Target, a 2Fe-2S ferredoxin from Aphanothecaceae: MSRTPKIDETFSVTLINEKRDLDKTILVSEREIILDIAEQEQLKLPYSCRAGACIDCLGKVVKGQVDQSEKALEFLKPDELKAGYVLLCACSPRSDCVIETHQAEELFGED

Starting binder, a nanobody (VHH): QVQLVESGGGLVQAGGSLRLSCAASGFTHKIFSDAWYRQAPGKEREWVAAIFVPKGDPRYADSVKGRFTISRDNAKNTVYLQMNSLKPEDTAVYYCNVITSPERGGYEHYWGQGTQVTVSA

The site combined a hydrophobic patch, formed by target I55, F75, A104 and F108, with charged neighbours including D56, K77, E80 and E105. Binder F32 (CDR1), F52 (CDR2), and I99 and Y107 (CDR3) covered the patch, while polar groups in CDR2 and CDR3 met the charges. Numbering is sequential along each chain and follows no antibody scheme. All structures and binding changes were computed, not measured in the lab.

Round 1 introduced F32H, D57N, R59N and G106P, which made the binder far inferior to the starting design in predicted binding. Binder F32 had rested against target I55, A104, E105 and F108, while D57 and R59 formed salt bridges with target K77 and E80, respectively. Neutral asparagines could not keep those bridges, and the nanobody settled into a different pose. There H32 hydrogen-bonded to the backbone of target F75, N59 to target K71, and P106 lay against target F108 and G109. The starting design remained the incumbent.

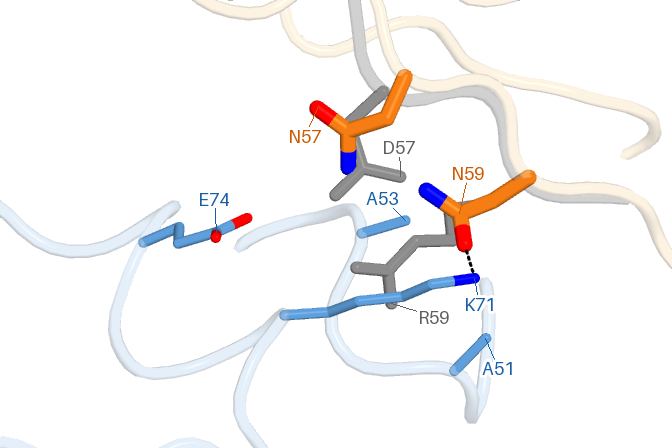
R59N and D57N near target A51, A53, K71 and E74, with the old binder laid onto the new pose (old side chains gray, new ones orange, target residues blue). Here and below, any dashes link polar atoms that lie close in one sampled model; only those that persist from model to model count as bonds in the text.

In round 2, the F52I and R59K variant was set against the incumbent, and its modelled binding was far inferior. Binder F52 had contacted target I55, F75 and F108, and R59 had supplemented its salt bridge with a hydrogen bond to the target F75 backbone. The variant could not be placed reliably. Since hydrophobicity and charge were preserved, the shape of the ring, the branched hydrogen bonding of arginine, or both probably mattered.

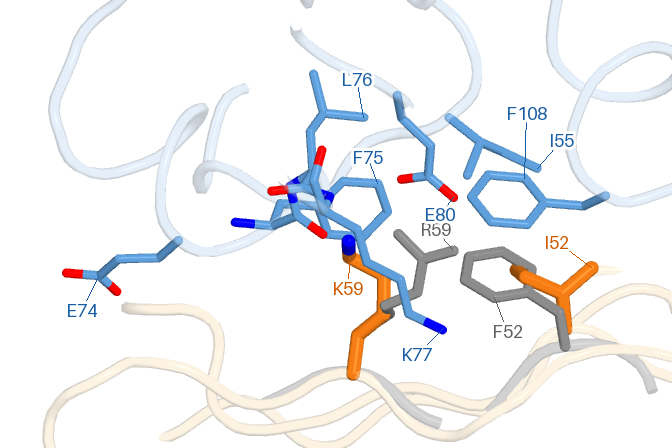
R59K and F52I laid onto the earlier pose, near target I55, F75, E80 and F108.

Round 3 tried F32N, F52L, R59E and G106Y, which lowered affinity in silico. In the old pose, a glutamate at binder position 59 would have faced the like charge of target E80. The nanobody instead docked differently, pairing E59 with target K71. Binder L52 left the hydrophobic patch for target A53 and K71, N32 bonded to the target F75 backbone, and Y106 met target L107, F108 and G109. These contacts apparently did not repay the losses.

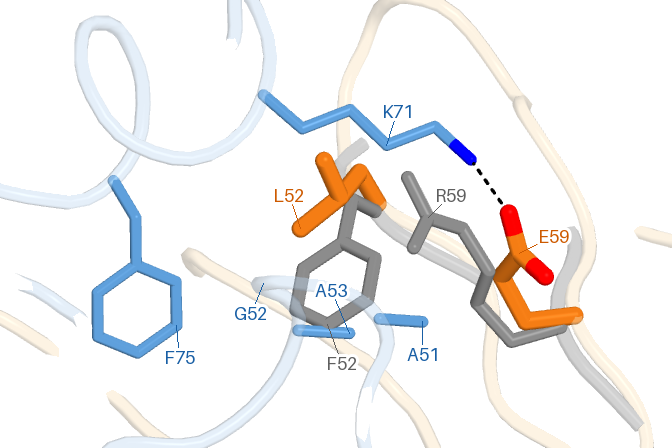
R59E and F52L near target A51, A53, K71 and F75, with the old binder laid onto the new pose.

Round 4, I99K and Y107G: predicted binding deteriorated versus the incumbent. Both CDR3 residues had touched target I55, and Y107 had also contacted target A104 and hydrogen-bonded to E105. Binder K99 gained a salt bridge with target D56, but G107 made no lasting contact and binder H109 stopped packing against that aspartate. The new charge pair seemed a poor exchange for the lost nonpolar cover.

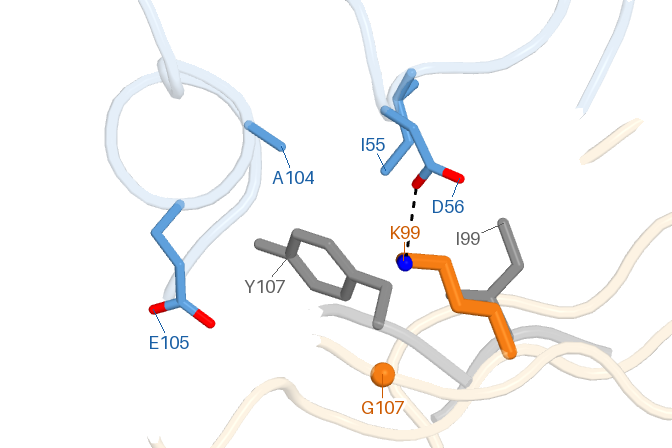
Y107G and I99K beside target I55, D56, A104 and E105.

In terms of predicted binding, F32L, K55E, R59E and I99E made the round 5 binder far inferior to the incumbent. No dependable pose emerged. Binder K55 had only grazed the target, but R59 had paired with target E80, and I99 and F32 had covered target I55. Adding three carboxylates against an already acidic surface plausibly caused repulsion.

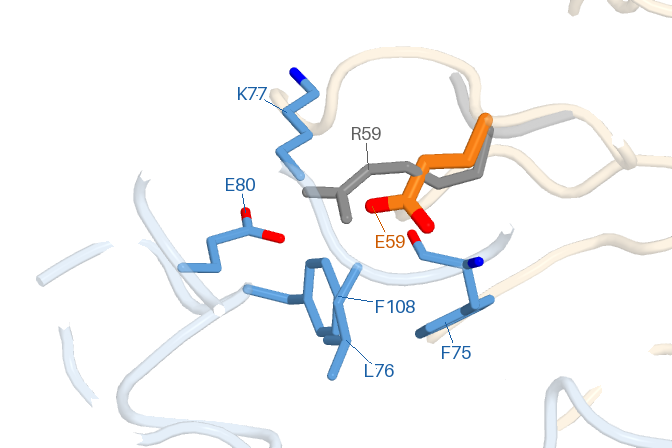
R59E laid onto the earlier pose, near target F75, K77, E80 and F108.

The round 6 variant, with F52M, R59Y, S101A and Y107I, was compared with the incumbent, and its computed binding was much poorer. Its placement was uncertain, leaving only the old contacts to interpret. Binder S101 and Y107 lost the hydroxyls with which they could bond to target E105. In CDR2, methionine replaced a rigid ring with a flexible chain, and tyrosine offered no charge to target E80.

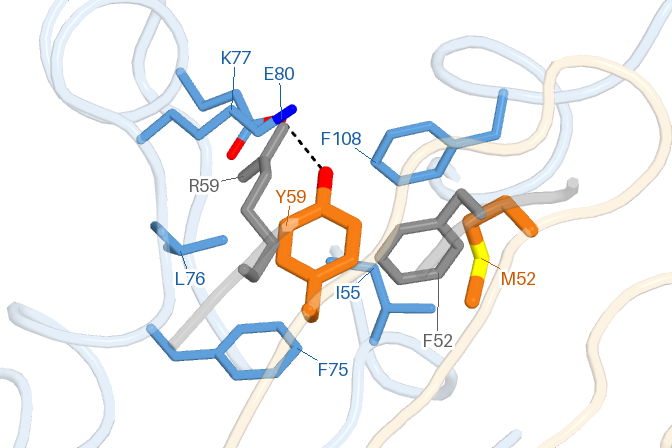
R59Y and F52M with target I55, F75, K77, E80 and F108.

In silico, round 7's F52L, P54R, D57Y and R59W sharply lowered affinity. All four lay in CDR2, where P54 had sat against target G109 and E110. Bulky aromatics replaced both residues that bridged to target K77 and E80, while the ring beside target F75 disappeared. The loop may have lost both its fit and its charge pairing, though no trustworthy pose was available to confirm this.

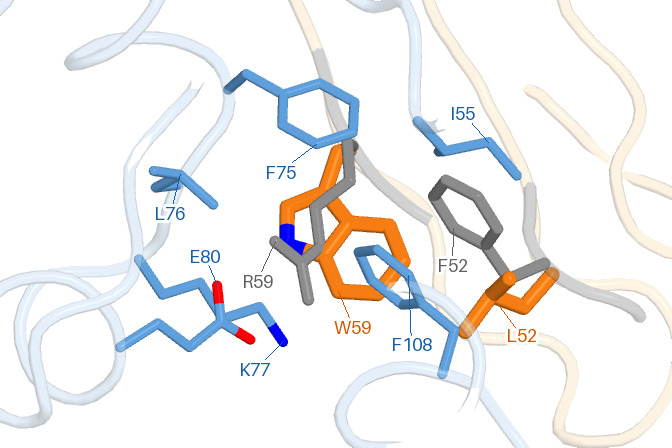
R59W and F52L laid onto the earlier pose, among target I55, F75, E80 and F108.

Round 8, F32S, P54S, R59L and S101R: modelled binding deteriorated severely, and the nanobody found no convincing position. Serine was probably too small and polar to cover target I55 and F108 as binder F32 had, and leucine could reproduce neither polar bond of R59. Binder R101 might in principle have paired with target E105, but it did not rescue the combination.

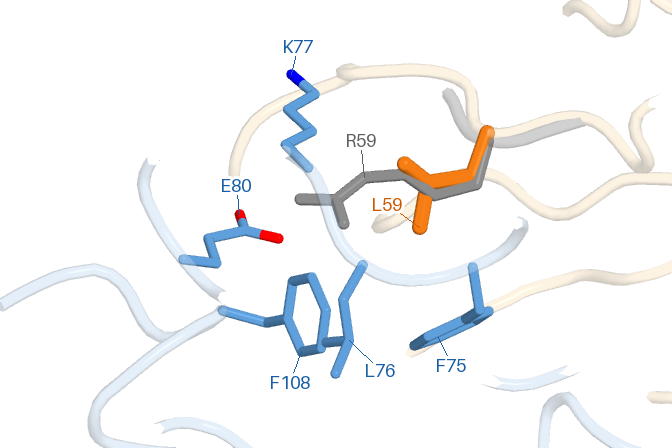
R59L laid onto the earlier pose, beside target F75, K77, E80 and F108.

In round 9, F52L and D57S left the binder far inferior to the incumbent in expected binding. The pose was unresolved even though binder R59 was intact. Leucine lacked the flat face that F52 had presented to the hydrophobic patch, and serine lacked the charge that D57 had offered target K77. Either loss could have been responsible.

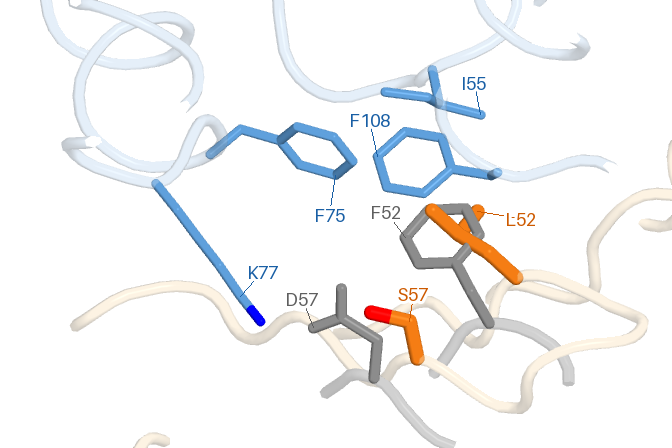
F52L and D57S with target I55, F75, K77 and F108.

Round 10 set F52I, P54S, R59Y and I99V against the incumbent, and predicted binding was far weaker. Binder F52 and I99 had both leaned on target I55, so smaller side chains probably thinned the packing there, while R59Y removed the charge facing target E80. No reliable complex was obtained.

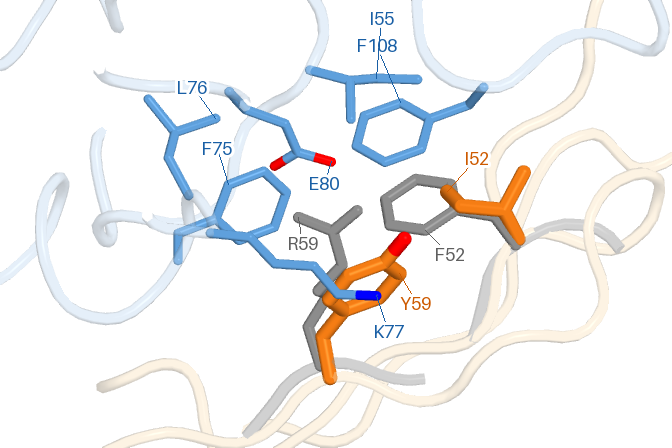
R59Y and F52I laid onto the earlier pose, near target I55, F75, E80 and F108.

Round 11 brought P54A and G106Y, which raised affinity in silico. Binder A54 kept the proline's contacts with target G109 and E110. In CDR3, where G106 had made no persistent contact, Y106 reached out to hydrogen-bond with target R20, and binder R104 gained packing against target E105. The wider CDR3 footprint was a plausible cause, although neither mutation was tested alone. Both were carried forward in the new incumbent.

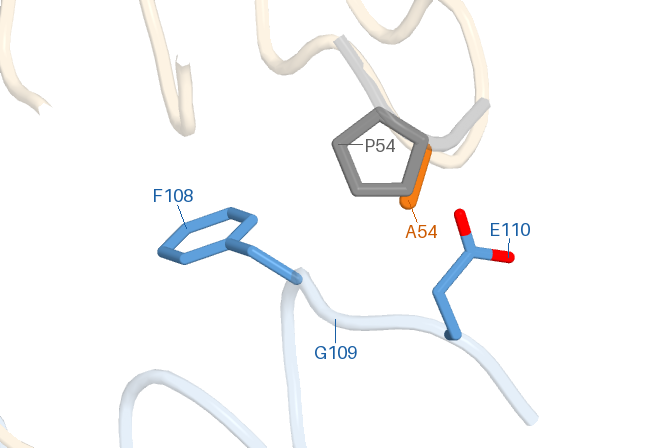
P54A beside target F108, G109 and E110.

Round 12, F32M, F52V, R59V and Y107H: computed binding fell far below that of the new incumbent. Binder F32, F52 and Y107 had all converged on target I55, and the two phenylalanines also shared target F108. Replacing all three rings along with R59 probably dismantled the centre of the interface, and the variant had no well-defined pose.

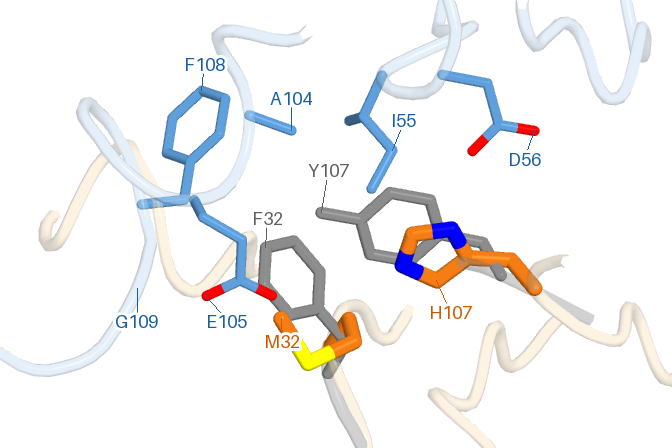
Y107H and F32M laid onto the earlier pose, near target I55, D56, A104, E105 and F108.

In terms of predicted binding, round 13's P58I, T100A, R104Y and Y107F made the binder superior to the incumbent. Binder Y104 still lay against target E105, giving up the arginine's salt bridge there but also its unfavorable proximity to target K19. Binder F107 packed against target A104 and E105, without the tyrosine's hydrogen bond or its contacts with target I55 and D56. Target E105 instead bonded to binder S101 and the backbone of G105.

Neither I58 nor A100 of the binder held a steady contact, so any contribution was presumably indirect. Nearby, binder D57 exchanged its bridge with target K77 for packing on F108 and no longer sat close to target E80. No single mutation could be credited, and all four passed into the new incumbent.

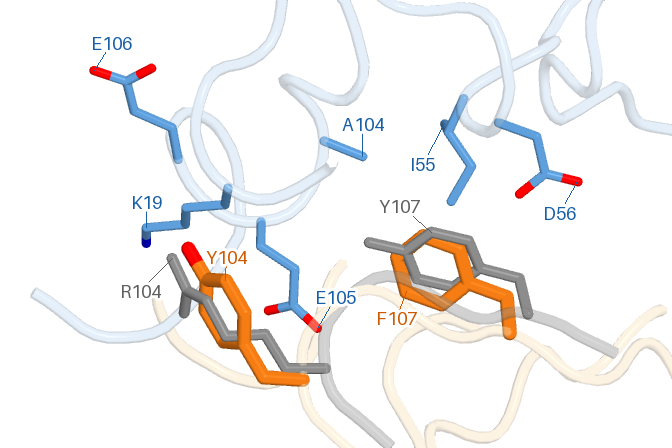
Y107F and R104Y with target K19, I55, D56, A104 and E105.

In round 14, the F32N, S33I, F52A and D57K variant was set against this incumbent, and its modelled binding was far inferior. Both binder phenylalanines over target I55 and F108 were gone, and lysine at position 57 may have been repelled by target K77. Binder S33 had only brushed target I55, and making it hydrophobic did not compensate. No credible pose was found.

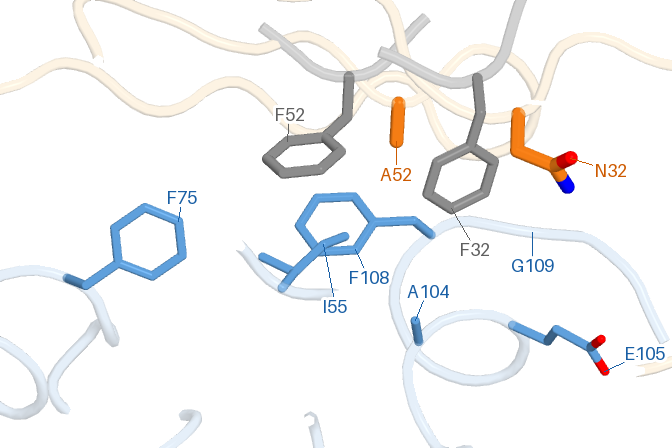
F32N and F52A with target I55, F75, A104, E105 and F108.

In silico, F52K, D57V, R59Y and H109A greatly lowered affinity in round 15. The docking was uncertain, but in the old pose binder K52 would have put a charge among target I55, F75 and F108, where shedding water would be costly. The variant also gave up the R59 salt bridge and the imidazole of binder H109, which had touched target S48 and hydrogen-bonded to D56.

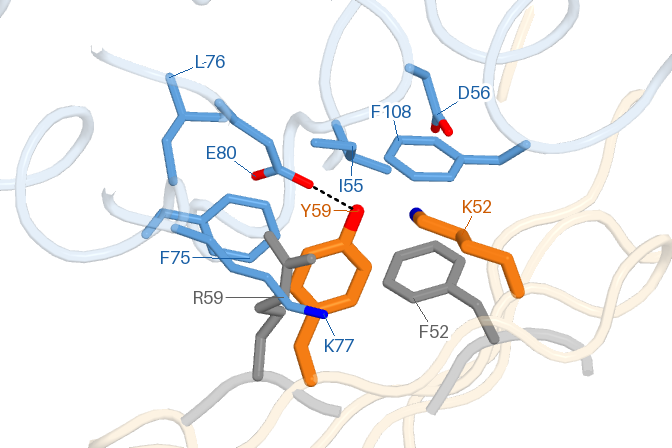
R59Y and F52K with target I55, D56, F75, E80 and F108.

Round 16, I99T and Y104R: predicted binding held roughly steady versus the incumbent, which was kept. Binder T99 lost contact with target I55, and the restored R104 lay against target E105, again near the like charge of K19. Elsewhere, binder E46 gained a salt bridge with target K71, and binder K55 packed against target F108. Either these gains offset the losses or the two positions were fairly tolerant.

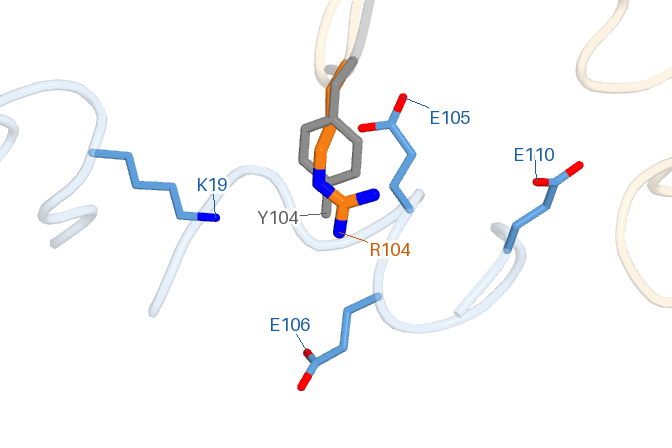
Y104R beside target K19, E105, E106 and E110.

In round 17, F32T, D57M, R59L and I99M made the binder far inferior to the incumbent in expected binding, with no secure pose. Threonine was probably too short to span target I55, A104 and F108 as binder F32 had. Methionines might have preserved some packing at binder positions 57 and 99, but L59 could bond with neither target E80 nor the F75 backbone.

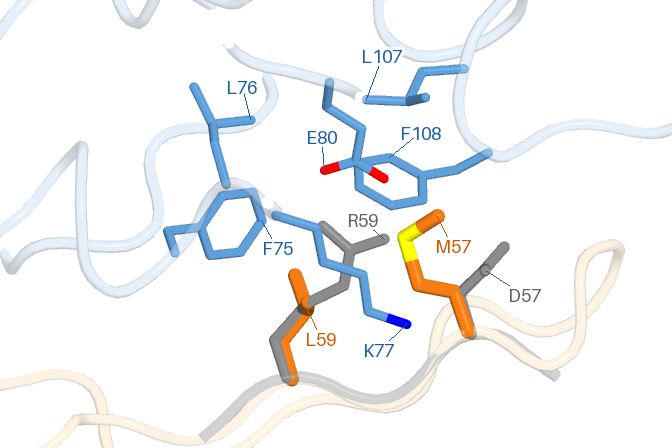
R59L and D57M laid onto the earlier pose, near target F75, K77, E80 and F108.

The best design overall came from round 13 and carried P54A, P58I, T100A, R104Y, G106Y and Y107F: QVQLVESGGGLVQAGGSLRLSCAASGFTHKIFSDAWYRQAPGKEREWVAAIFVAKGDIRYADSVKGRFTISRDNAKNTVYLQMNSLKPEDTAVYYCNVIASPEYGYFEHYWGQGTQVTVSA

It was predicted to bind better than the start, with moderate confidence in the modelled interface. In that model, binder K55 formed a salt bridge with target D111 and a hydrogen bond to the target L107 backbone. Target R20 bonded to the backbone of binder G105 rather than to Y106.

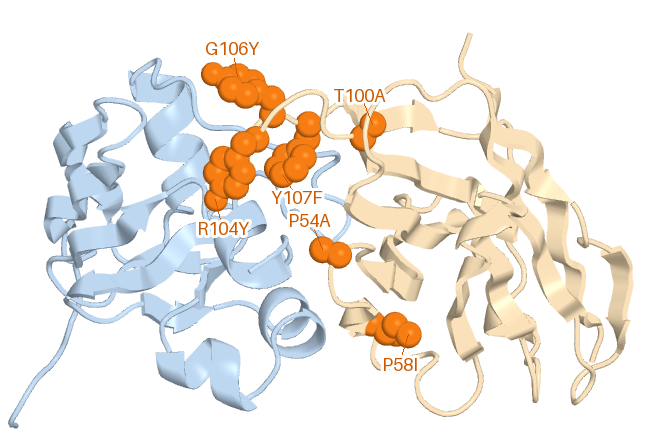
The final complex, with the target pale blue, the binder pale orange and side chains that differ from the start as orange spheres.

Overall, the predictions favored phenylalanines at binder positions 32 and 52, together covering target I55, F75, A104 and F108, and arginine at 59 to engage target E80 and the F75 backbone. Every variant that changed any of these three fared worse, although none was changed alone. Around them, framework Y37 and W47 rested on target A51, A53 and F75, while binder S101, G105 and H109 supplied hydrogen bonds to target E105 and D56.

The favored combinations also had a small alanine at binder position 54 and aromatics at 104, 106 and 107, though threonine at 99 with arginine at 104 did about as well. The predictions argued against trading the central rings for aliphatic or polar side chains, substituting R59 even with lysine, stripping position 107 to glycine, or adding several acidic residues opposite this acidic site.